# Mutational analysis of an antibody Fv against a Moraxellaceae HTH protein

The target is an HTH cro/C1-type domain-containing protein from Moraxellaceae.

Target sequence: MRFRDFILKMTPEQLEKYAKAAGTTSGYLKTHLLYGYKEPRRKLRTALVQASNGQVSEQEVLQHFGLYPVQTLPNQNGNEVAI

Starting Fv, with VH and VL each numbered sequentially: VH: QVQLPESGPRLVKPSETLSLTCSVSGEPIRLDKGPYTWIRQHPGKGLEWIGNIEDPNFPDYSPSLKTRLTISIDTSKNQFYLRLNSATAADTAVYYCARLNIVRVSPREYTLAMDVWGQGTTVTVSS VL: DIVMTQSPLSLPVTPGEPASISCRSSQSLVDEDGDTLLDWYLQKPGQSPQLLIYLVSNRFSGVPDRFSGSGSGTYFTLKISRVEAEDVGVYYCMQLLDEHFTFGQGTKVEIK

Backbone model:
Amino acid sequence: MRFRDFILKMTPEQLEKYAKAAGTTSGYLKTHLLYGYKEPRRKLRTALVQASNGQVSEQEVLQHFGLYPVQTLPNQNGNEVAI
Amino acid sequence: QVQLPESGPRLVKPSETLSLTCSVSGEPIRLDKGPYTWIRQHPGKGLEWIGNIEDPNFPDYSPSLKTRLTISIDTSKNQFYLRLNSATAADTAVYYCARLNIVRVSPREYTLAMDVWGQGTTVTVSS
Amino acid sequence: DIVMTQSPLSLPVTPGEPASISCRSSQSLVDEDGDTLLDWYLQKPGQSPQLLIYLVSNRFSGVPDRFSGSGSGTYFTLKISRVEAEDVGVYYCMQLLDEHFTFGQGTKVEIK
């Protein structure tokens, strides 16, 4: 199952349990991991796979974070922000 | 460029629902680049985060407001919304919408930050 | 929730002099990848807040190089090397580590 789909199918309670089992929080998952811009280090990546109980493979986690490069353009103030 | 004007009634009676709209202009709503956000500021006080709305309409709420709060999004109208039930005088504030976006730090390094803010709308809860 | 505490809450300055604002978090803002999730916002009089600094020390576009951010773990500093009249307003630190974002109380910078 794709990692994004696995996260998005869960209820808030299920997501909180999953995040705790992986050693993170549901807020960090939804804020920083869901959008694929920030690849987790191996320890967290392994924990995310193990906590899924076979629903998500390590390859599927890596594929989710392989959405690089993030396309950016200068905003009205000149910083490169996602488009 | 991108703008986030807030709109809604400026006066709300106690016990009624405070309802606000954020209209996204200058781009279509994006559900894969970070959440949209509501923030408020009480008279003479600091900023308070209210909540986020993210794909697929999977909101996060401030614990203090969670039981009264609904945040939603309508991509066909390019808008997102704040509903706060059972309003009291303590909900009197300026309400801002903001975009939490992916911002580049360096080659291949990114973070989230509120890069665009609305102008704010004042809501008074009074008899 | 992570509590963000700013000091001072009011900072009168003479134009041309430096200013320093501190922000302390009730717990570490370092994530599992070693990034420290702390931003600074400025609200000028009568305006909406605007992004000033992200990820502790990175200036957002259009922010003058007289602004600098530093810190680690639970203690952070925003410095203005030479205050100008346009720098008056309220400065807020904000953490975005996990599920509930929180702002500091704000530091009001004003010309004395």

All structures and outcomes below come from computational prediction, and none has been measured in an experiment.

## The loops around target Tyr28 and Lys30

The first variant combines VH R104I with VL E32R. VH Arg104 holds target Glu80 through packing, a salt bridge and a backbone hydrogen bond, while VL Glu32 only grazes target Gly23, Arg41 and Leu44. The variant is expected to be a weaker binder, so the starting Fv remains the working design. Its placement on the target is too uncertain to interpret, although losing the salt bridge is one plausible cost.

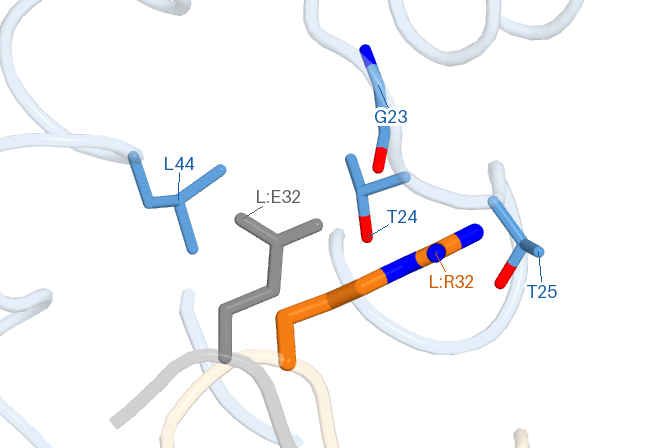
VL E32R, with the old side chain in gray, the new one in orange, and target Gly23, Thr24, Thr25 and Leu44 in blue. In every panel, a dashed line is a polar contact in that particular model; a bond that most other predictions lack is treated as absent in the text.

The next pairs VL E32I, at the same lightly engaged position, with VL E99D, where the glutamate hydrogen-bonds to target Ser26 and rests on Gly27. A stronger binder is expected, and both mutations are kept. VL Ile32 packs against target Tyr28 and Leu44, while VL Asp99 retains Gly27 and forms a salt bridge with target Lys30. The VL Asp98 backbone also gains a hydrogen bond to target Thr31. Either the nonpolar packing or the new polar contacts could be responsible.

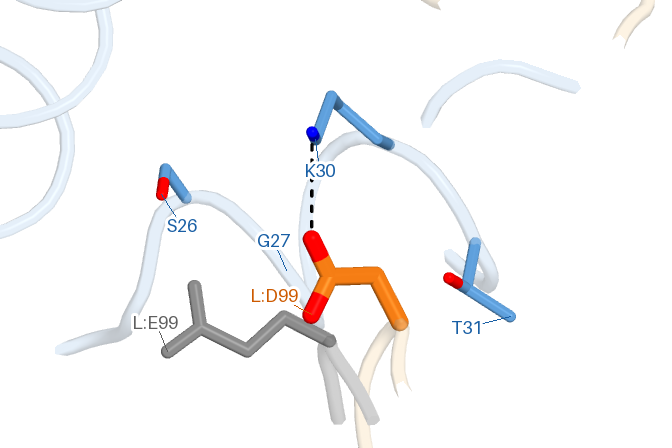
VL E99D beside target Ser26, Gly27, Lys30 and Thr31.

VH L31Q and VL D99I alter a leucine whose backbone bonds to target Arg4 and the aspartate just paired with target Lys30. Predicted binding is about the same, and neither is adopted. VH Gln31 preserves the backbone bond, and VL Ile99 still meets target Gly27 but cannot form the salt bridge. A new bridge between VH Glu54 and target Arg4 may offset that loss.

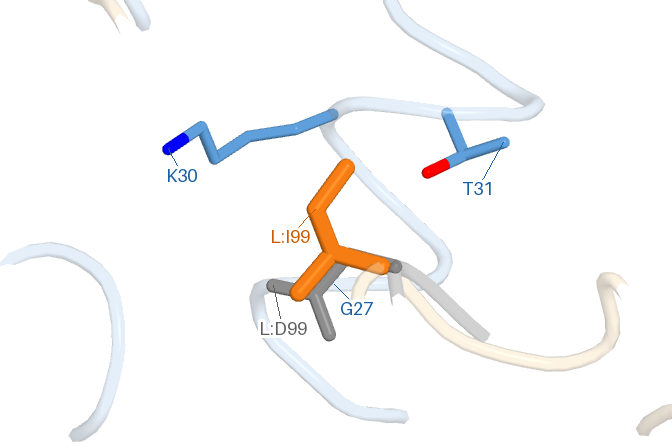
VL D99I with target Gly27, Lys30 and Thr31.

VH F58M replaces a ring lying against target Leu8, Leu15 and Lys30, and its companion VL L37Y replaces a leucine touching target His32. This variant is expected to bind more strongly and becomes the working design. VH Met58 keeps the Leu8 and Lys30 contacts, while VL Tyr37 spans target Tyr28 and His32. The wider aromatic contact is an attractive explanation, though the pairing does not isolate it.

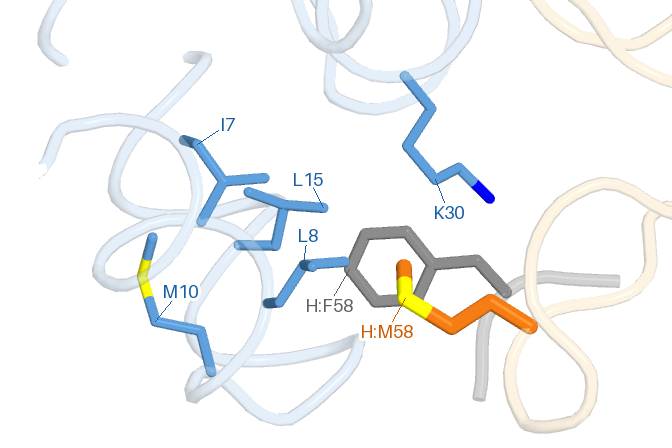
VH F58M among target Ile7, Leu8, Met10, Leu15 and Lys30.

In VH N101D with VL D98S, the original asparagine bonds to the backbone of target Ala82, and the original aspartate touches target Gly27 while its backbone bonds to Thr31. The expectation is a weaker binder, and the pair is dropped. VL Ser98 maintains both contacts, but VH Asp101 has no stable partner and VH Leu112 leaves target Thr31. These losses point tentatively to the VH mutation.

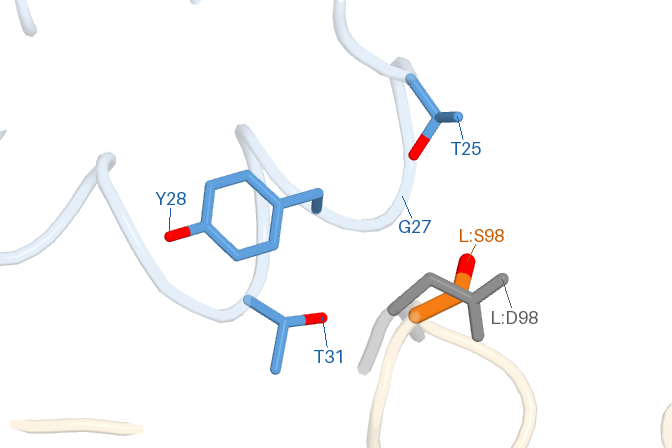
VL D98S near target Thr25, Gly27, Tyr28 and Thr31.

## CDR-L1 and target Lys38

VL D31S, made alone, removes an aspartate that forms a salt bridge with target Lys38 and both packs against and hydrogen-bonds to target Tyr28. The result is expected to be a stronger binder and is carried forward. VL Ser31 still touches Tyr28, VL Ile32 regains its lapsed contact with that ring, and VL Asp33 hydrogen-bonds to it, while exchanging its own Lys38 salt bridge for packing. A small neutral residue probably lets this acidic loop settle better around target Tyr28.

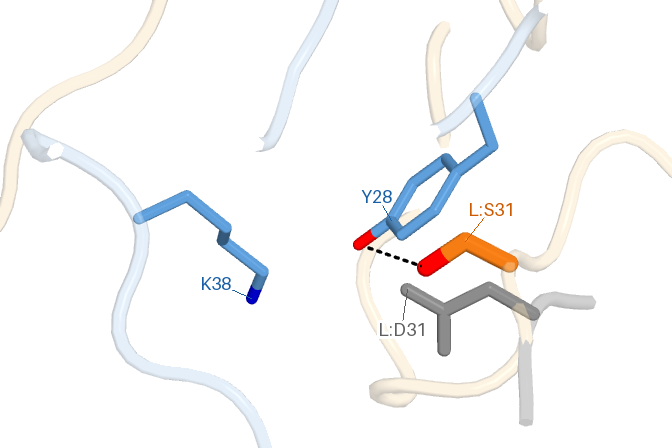
VL D31S with target Tyr28 and Lys38.

VL D35Y changes another aspartate that lies against target Lys38 and pairs with its charge. Here a far weaker binder is expected, so the aspartate stays. The tyrosine still touches Lys38, but VL Asp33 loses its packing against target Lys38 and Pro40 and a bond to the Arg41 backbone. New polar contacts to Lys38 from VL Asp33 and VL Tyr37 apparently cannot compensate, suggesting that the charge at VL position 35 helps position the loop.

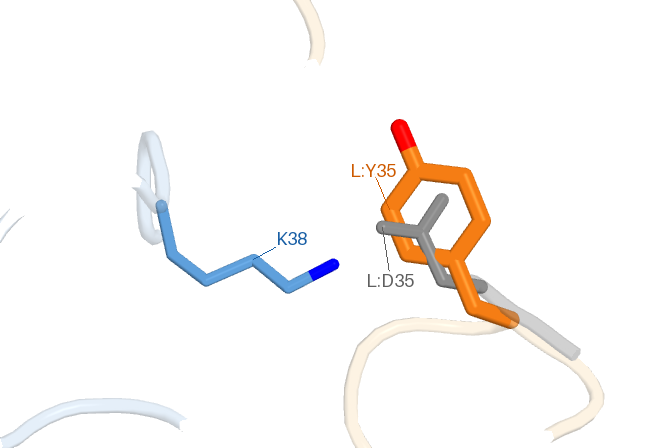
VL D35Y next to target Lys38.

## The VH loops and their VL neighbours

VH K33R is combined with VL Y37L. The lysine only brushes target Tyr35, whereas the tyrosine contacts target Tyr28 and His32. Binding is expected to weaken, and the working design stands. VH Arg33 reaches target Ala82 and the Ile83 backbone, but VL Leu37 touches only His32. The reduced aromatic packing may outweigh the gains at the target's C-terminus.

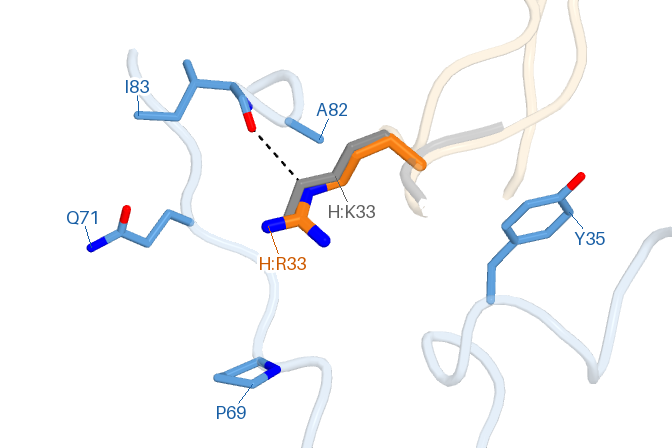
VH K33R, with the old binder laid onto the new pose, near target Tyr35, Pro69, Gln71, Ala82 and Ile83.

VH P56A affects a CDR-H2 proline with no persistent target contact. The variant is expected to bind about equally well and is not retained. Alanine likewise finds no partner, consistent with a position that contributes little to the interface.

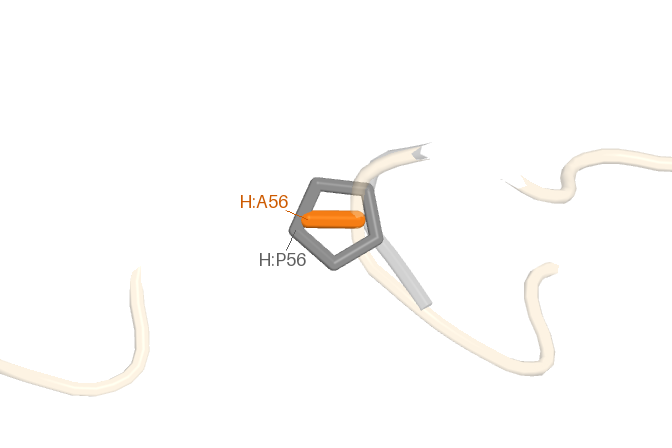
VH P56A, with the old binder laid onto the new pose and no target residue close enough to draw.

VH L112D puts a carboxylate where a CDR-H3 leucine nestles against target Thr31, Tyr35 and Tyr37. This is expected to be a much weaker binder, and leucine is kept. VH Asp112 hydrogen-bonds to target His32 instead, the pose shifts, and VH Tyr110 and VL Ile32 lose target Tyr37 and Tyr28, respectively. Burying a charge is costly, and this largely aromatic patch probably needs a nonpolar partner.

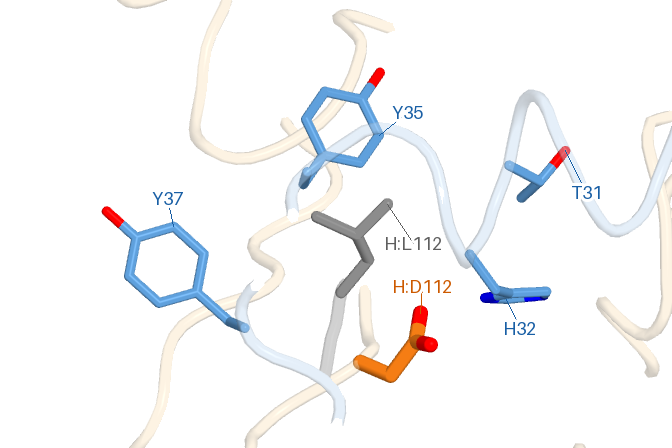
VH L112D among target Thr31, His32, Tyr35 and Tyr37.

VL S31D and VL D99E restore two starting residues, replacing the serine on target Tyr28 and the aspartate that touches target Gly27 and bridges to Lys30. Expected binding falls sharply, and both reversions are discarded. VL Asp31 recovers its Tyr28 hydrogen bond and Lys38 salt bridge, and VL Glu99 bridges to Lys30 without packing against it. However, VL Ile32 leaves target Tyr28 and VL Asp33 loses its hydrogen bond there. Loop fit seems to matter more than additional charge pairs.

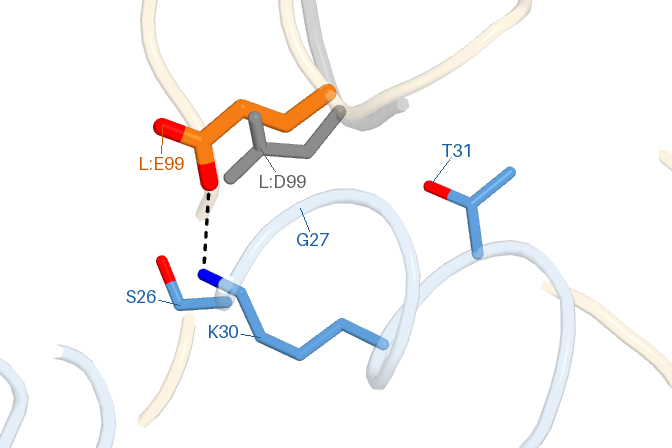
VL D99E, with the old binder laid onto the new pose, beside target Ser26, Gly27, Lys30 and Thr31.

VH E54L and VH P59T both fall in CDR-H2, where the glutamate leans on target Tyr35 and the proline makes no lasting contact. Together they are expected to give a stronger binder, and both enter the working design. VH Leu54 packs against target Lys30, while VH Thr59 remains unengaged. Leucine may suit the aliphatic stem of the lysine, although an effect of proline removal on loop shape cannot be excluded.

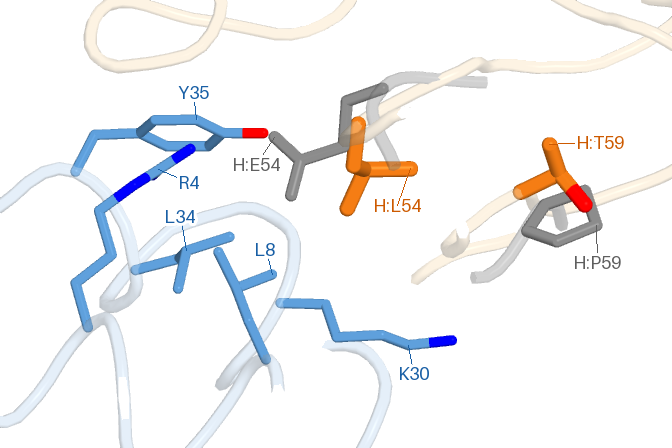
VH E54L and VH P59T with target Arg4, Leu8, Lys30, Leu34 and Tyr35.

## The target's aromatic residues and their margins

VH Y110L with VL Y37L exchanges two tyrosines for leucine, the first resting on target Tyr37 and the second on target Tyr28 and His32. The variant is expected to be a weaker binder and is set aside. VH Leu110 keeps its partner, but VL Leu37 again fails to reach Tyr28. Because two unfavorable variants share VL Y37L, it is the likelier cause.

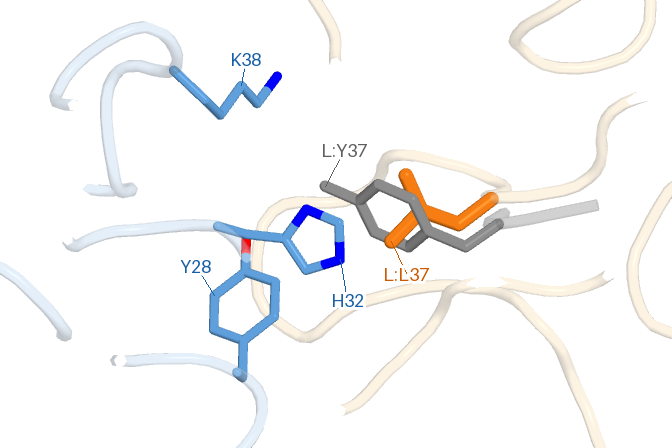
VL Y37L beside target Tyr28, His32 and Lys38.

VL S31Y enlarges the serine that sits against target Tyr28. Weaker binding is expected, so serine remains. The tyrosine keeps that contact and adds hydrogen bonds to target Thr24 and the Thr25 backbone, yet VL Ile32 loses Tyr28 and VL Asp33 loosens its hold on target Pro40 and Arg41. Like aspartate, tyrosine appears to gain its own contacts at its neighbours' expense.

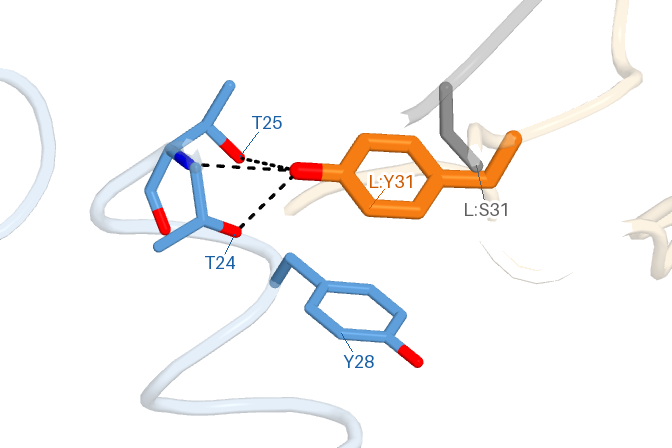
VL S31Y with target Thr24, Thr25 and Tyr28.

VH K33R now appears alone, in a working design where the lysine touches target Ala82. Predicted binding is essentially unchanged, and lysine is retained. The arginine merely skims target Tyr35. Its neutrality here further suggests that VL Y37L caused the earlier loss when the two were combined.

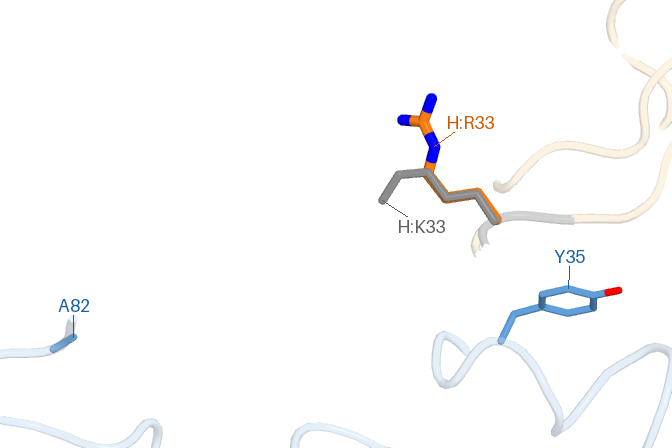
VH K33R near target Tyr35 and Ala82.

VH I102T and VH Y110M change two CDR-H3 residues that both lie against target Tyr37. A binder of similar strength is expected, and neither mutation is taken up. VH Thr102 maintains the contact, whereas VH Met110 scarcely reaches the ring. This edge of the patch seems tolerant of such uncharged replacements.

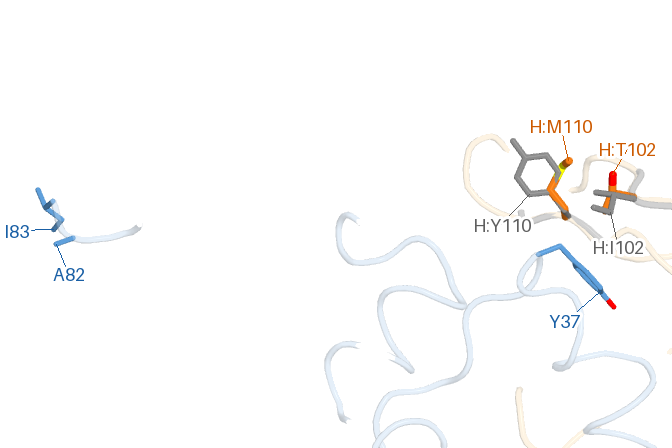
VH I102T and VH Y110M with target Tyr37, Ala82 and Ile83.

VH G34T and VL G34K add side chains to glycines in marginal contact with target Tyr35 and Arg41, respectively. The variant is expected to be neither stronger nor weaker, leaving the working design as it is. VH Thr34 stays peripheral, and VL Lys34 packs against Arg41, a residue of like charge. VH Leu54 gains contact with target Leu34 and Tyr35 as VH Leu112 loses Tyr35, so the changes may cancel.

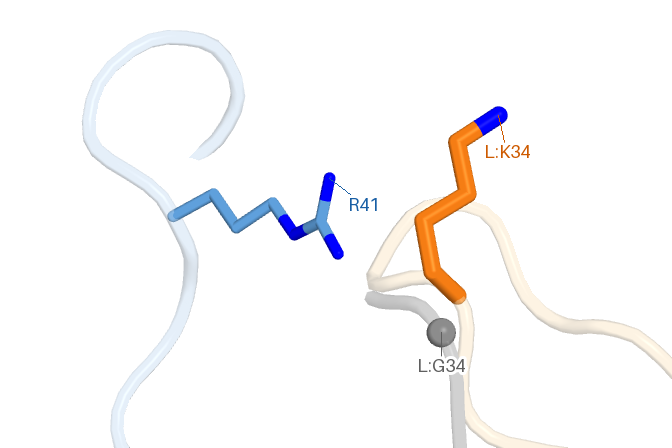
VL G34K next to target Arg41.

VL Y37I and VL L97R both concern target Tyr28 and His32, which the tyrosine packs against and the leucine only brushes. The pair is expected to make a weaker binder and is not kept. VL Ile37 has just glancing contacts, and VL Arg97 bonds to His32 through its backbone. Loss of the aromatic ring is again a plausible cause, though the arginine may contribute.

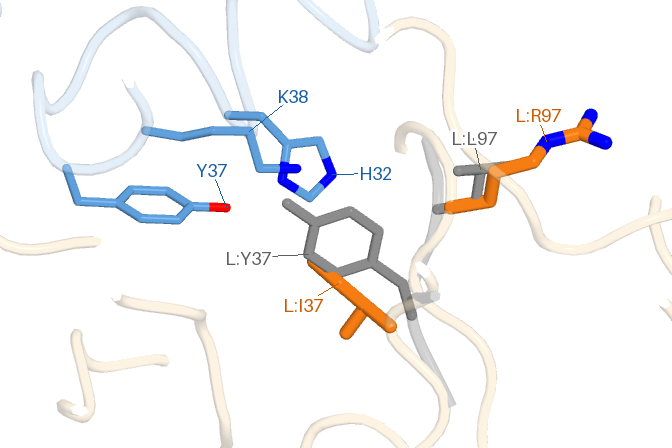
VL Y37I and VL L97R, with the old binder laid onto the new pose, near target His32, Tyr37 and Lys38.

## The interface as a whole

The best design carries VH E54L, F58M and P59T together with VL D31S, E32I, L37Y and E99D. It is expected to be a far stronger binder than the starting Fv, and its interface is modelled with confidence.

Final sequence: VH: QVQLPESGPRLVKPSETLSLTCSVSGEPIRLDKGPYTWIRQHPGKGLEWIGNILDPNMTDYSPSLKTRLTISIDTSKNQFYLRLNSATAADTAVYYCARLNIVRVSPREYTLAMDVWGQGTTVTVSS VL: DIVMTQSPLSLPVTPGEPASISCRSSQSLVSIDGDTYLDWYLQKPGQSPQLLIYLVSNRFSGVPDRFSGSGSGTYFTLKISRVEAEDVGVYYCMQLLDDHFTFGQGTKVEIK

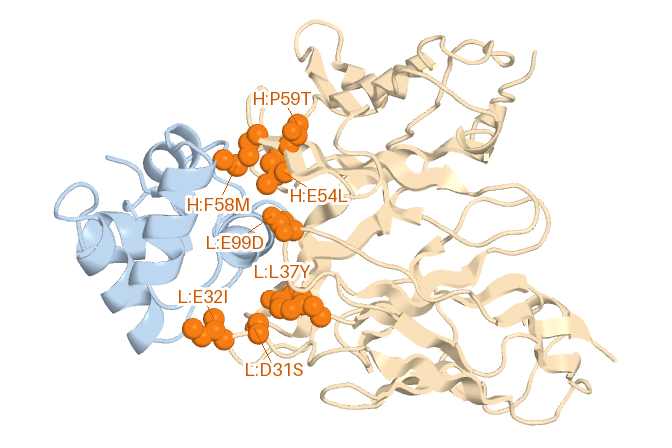
The final complex, with the target in pale blue, the binder in pale orange and side chains that differ from the start as orange spheres.

The predictions favor a binder that surrounds target Tyr28 and His32, using a small neutral residue at VL 31, a nonpolar one at VL 32 and a tyrosine at VL 37. They favor acidic side chains at particular sites: VL Asp35 against target Lys38, VL Asp33 between target Tyr28 and the Arg41 backbone, and VH Asp60 with the apparently more replaceable VL Asp99 against target Lys30. Nonpolar residues suit VH 112, on target Tyr35 and Tyr37, and VH 54 and 58, around target Lys30 and Leu8. Of these preferences, only those at VL 31, VL 35 and VH 112 rest on single mutations; the others are inferred from pairs or from contacts.

The changes to avoid, according to the predictions, are a carboxylate at VH 112, loss of the acid at VL 35, aspartate or tyrosine at VL 31 and, probably, an aliphatic residue at VL 37. VH Asn101 and VH Arg104 are also safer left alone. An added salt bridge or hydrogen bond is not expected to help when it disturbs the packing around target Tyr28.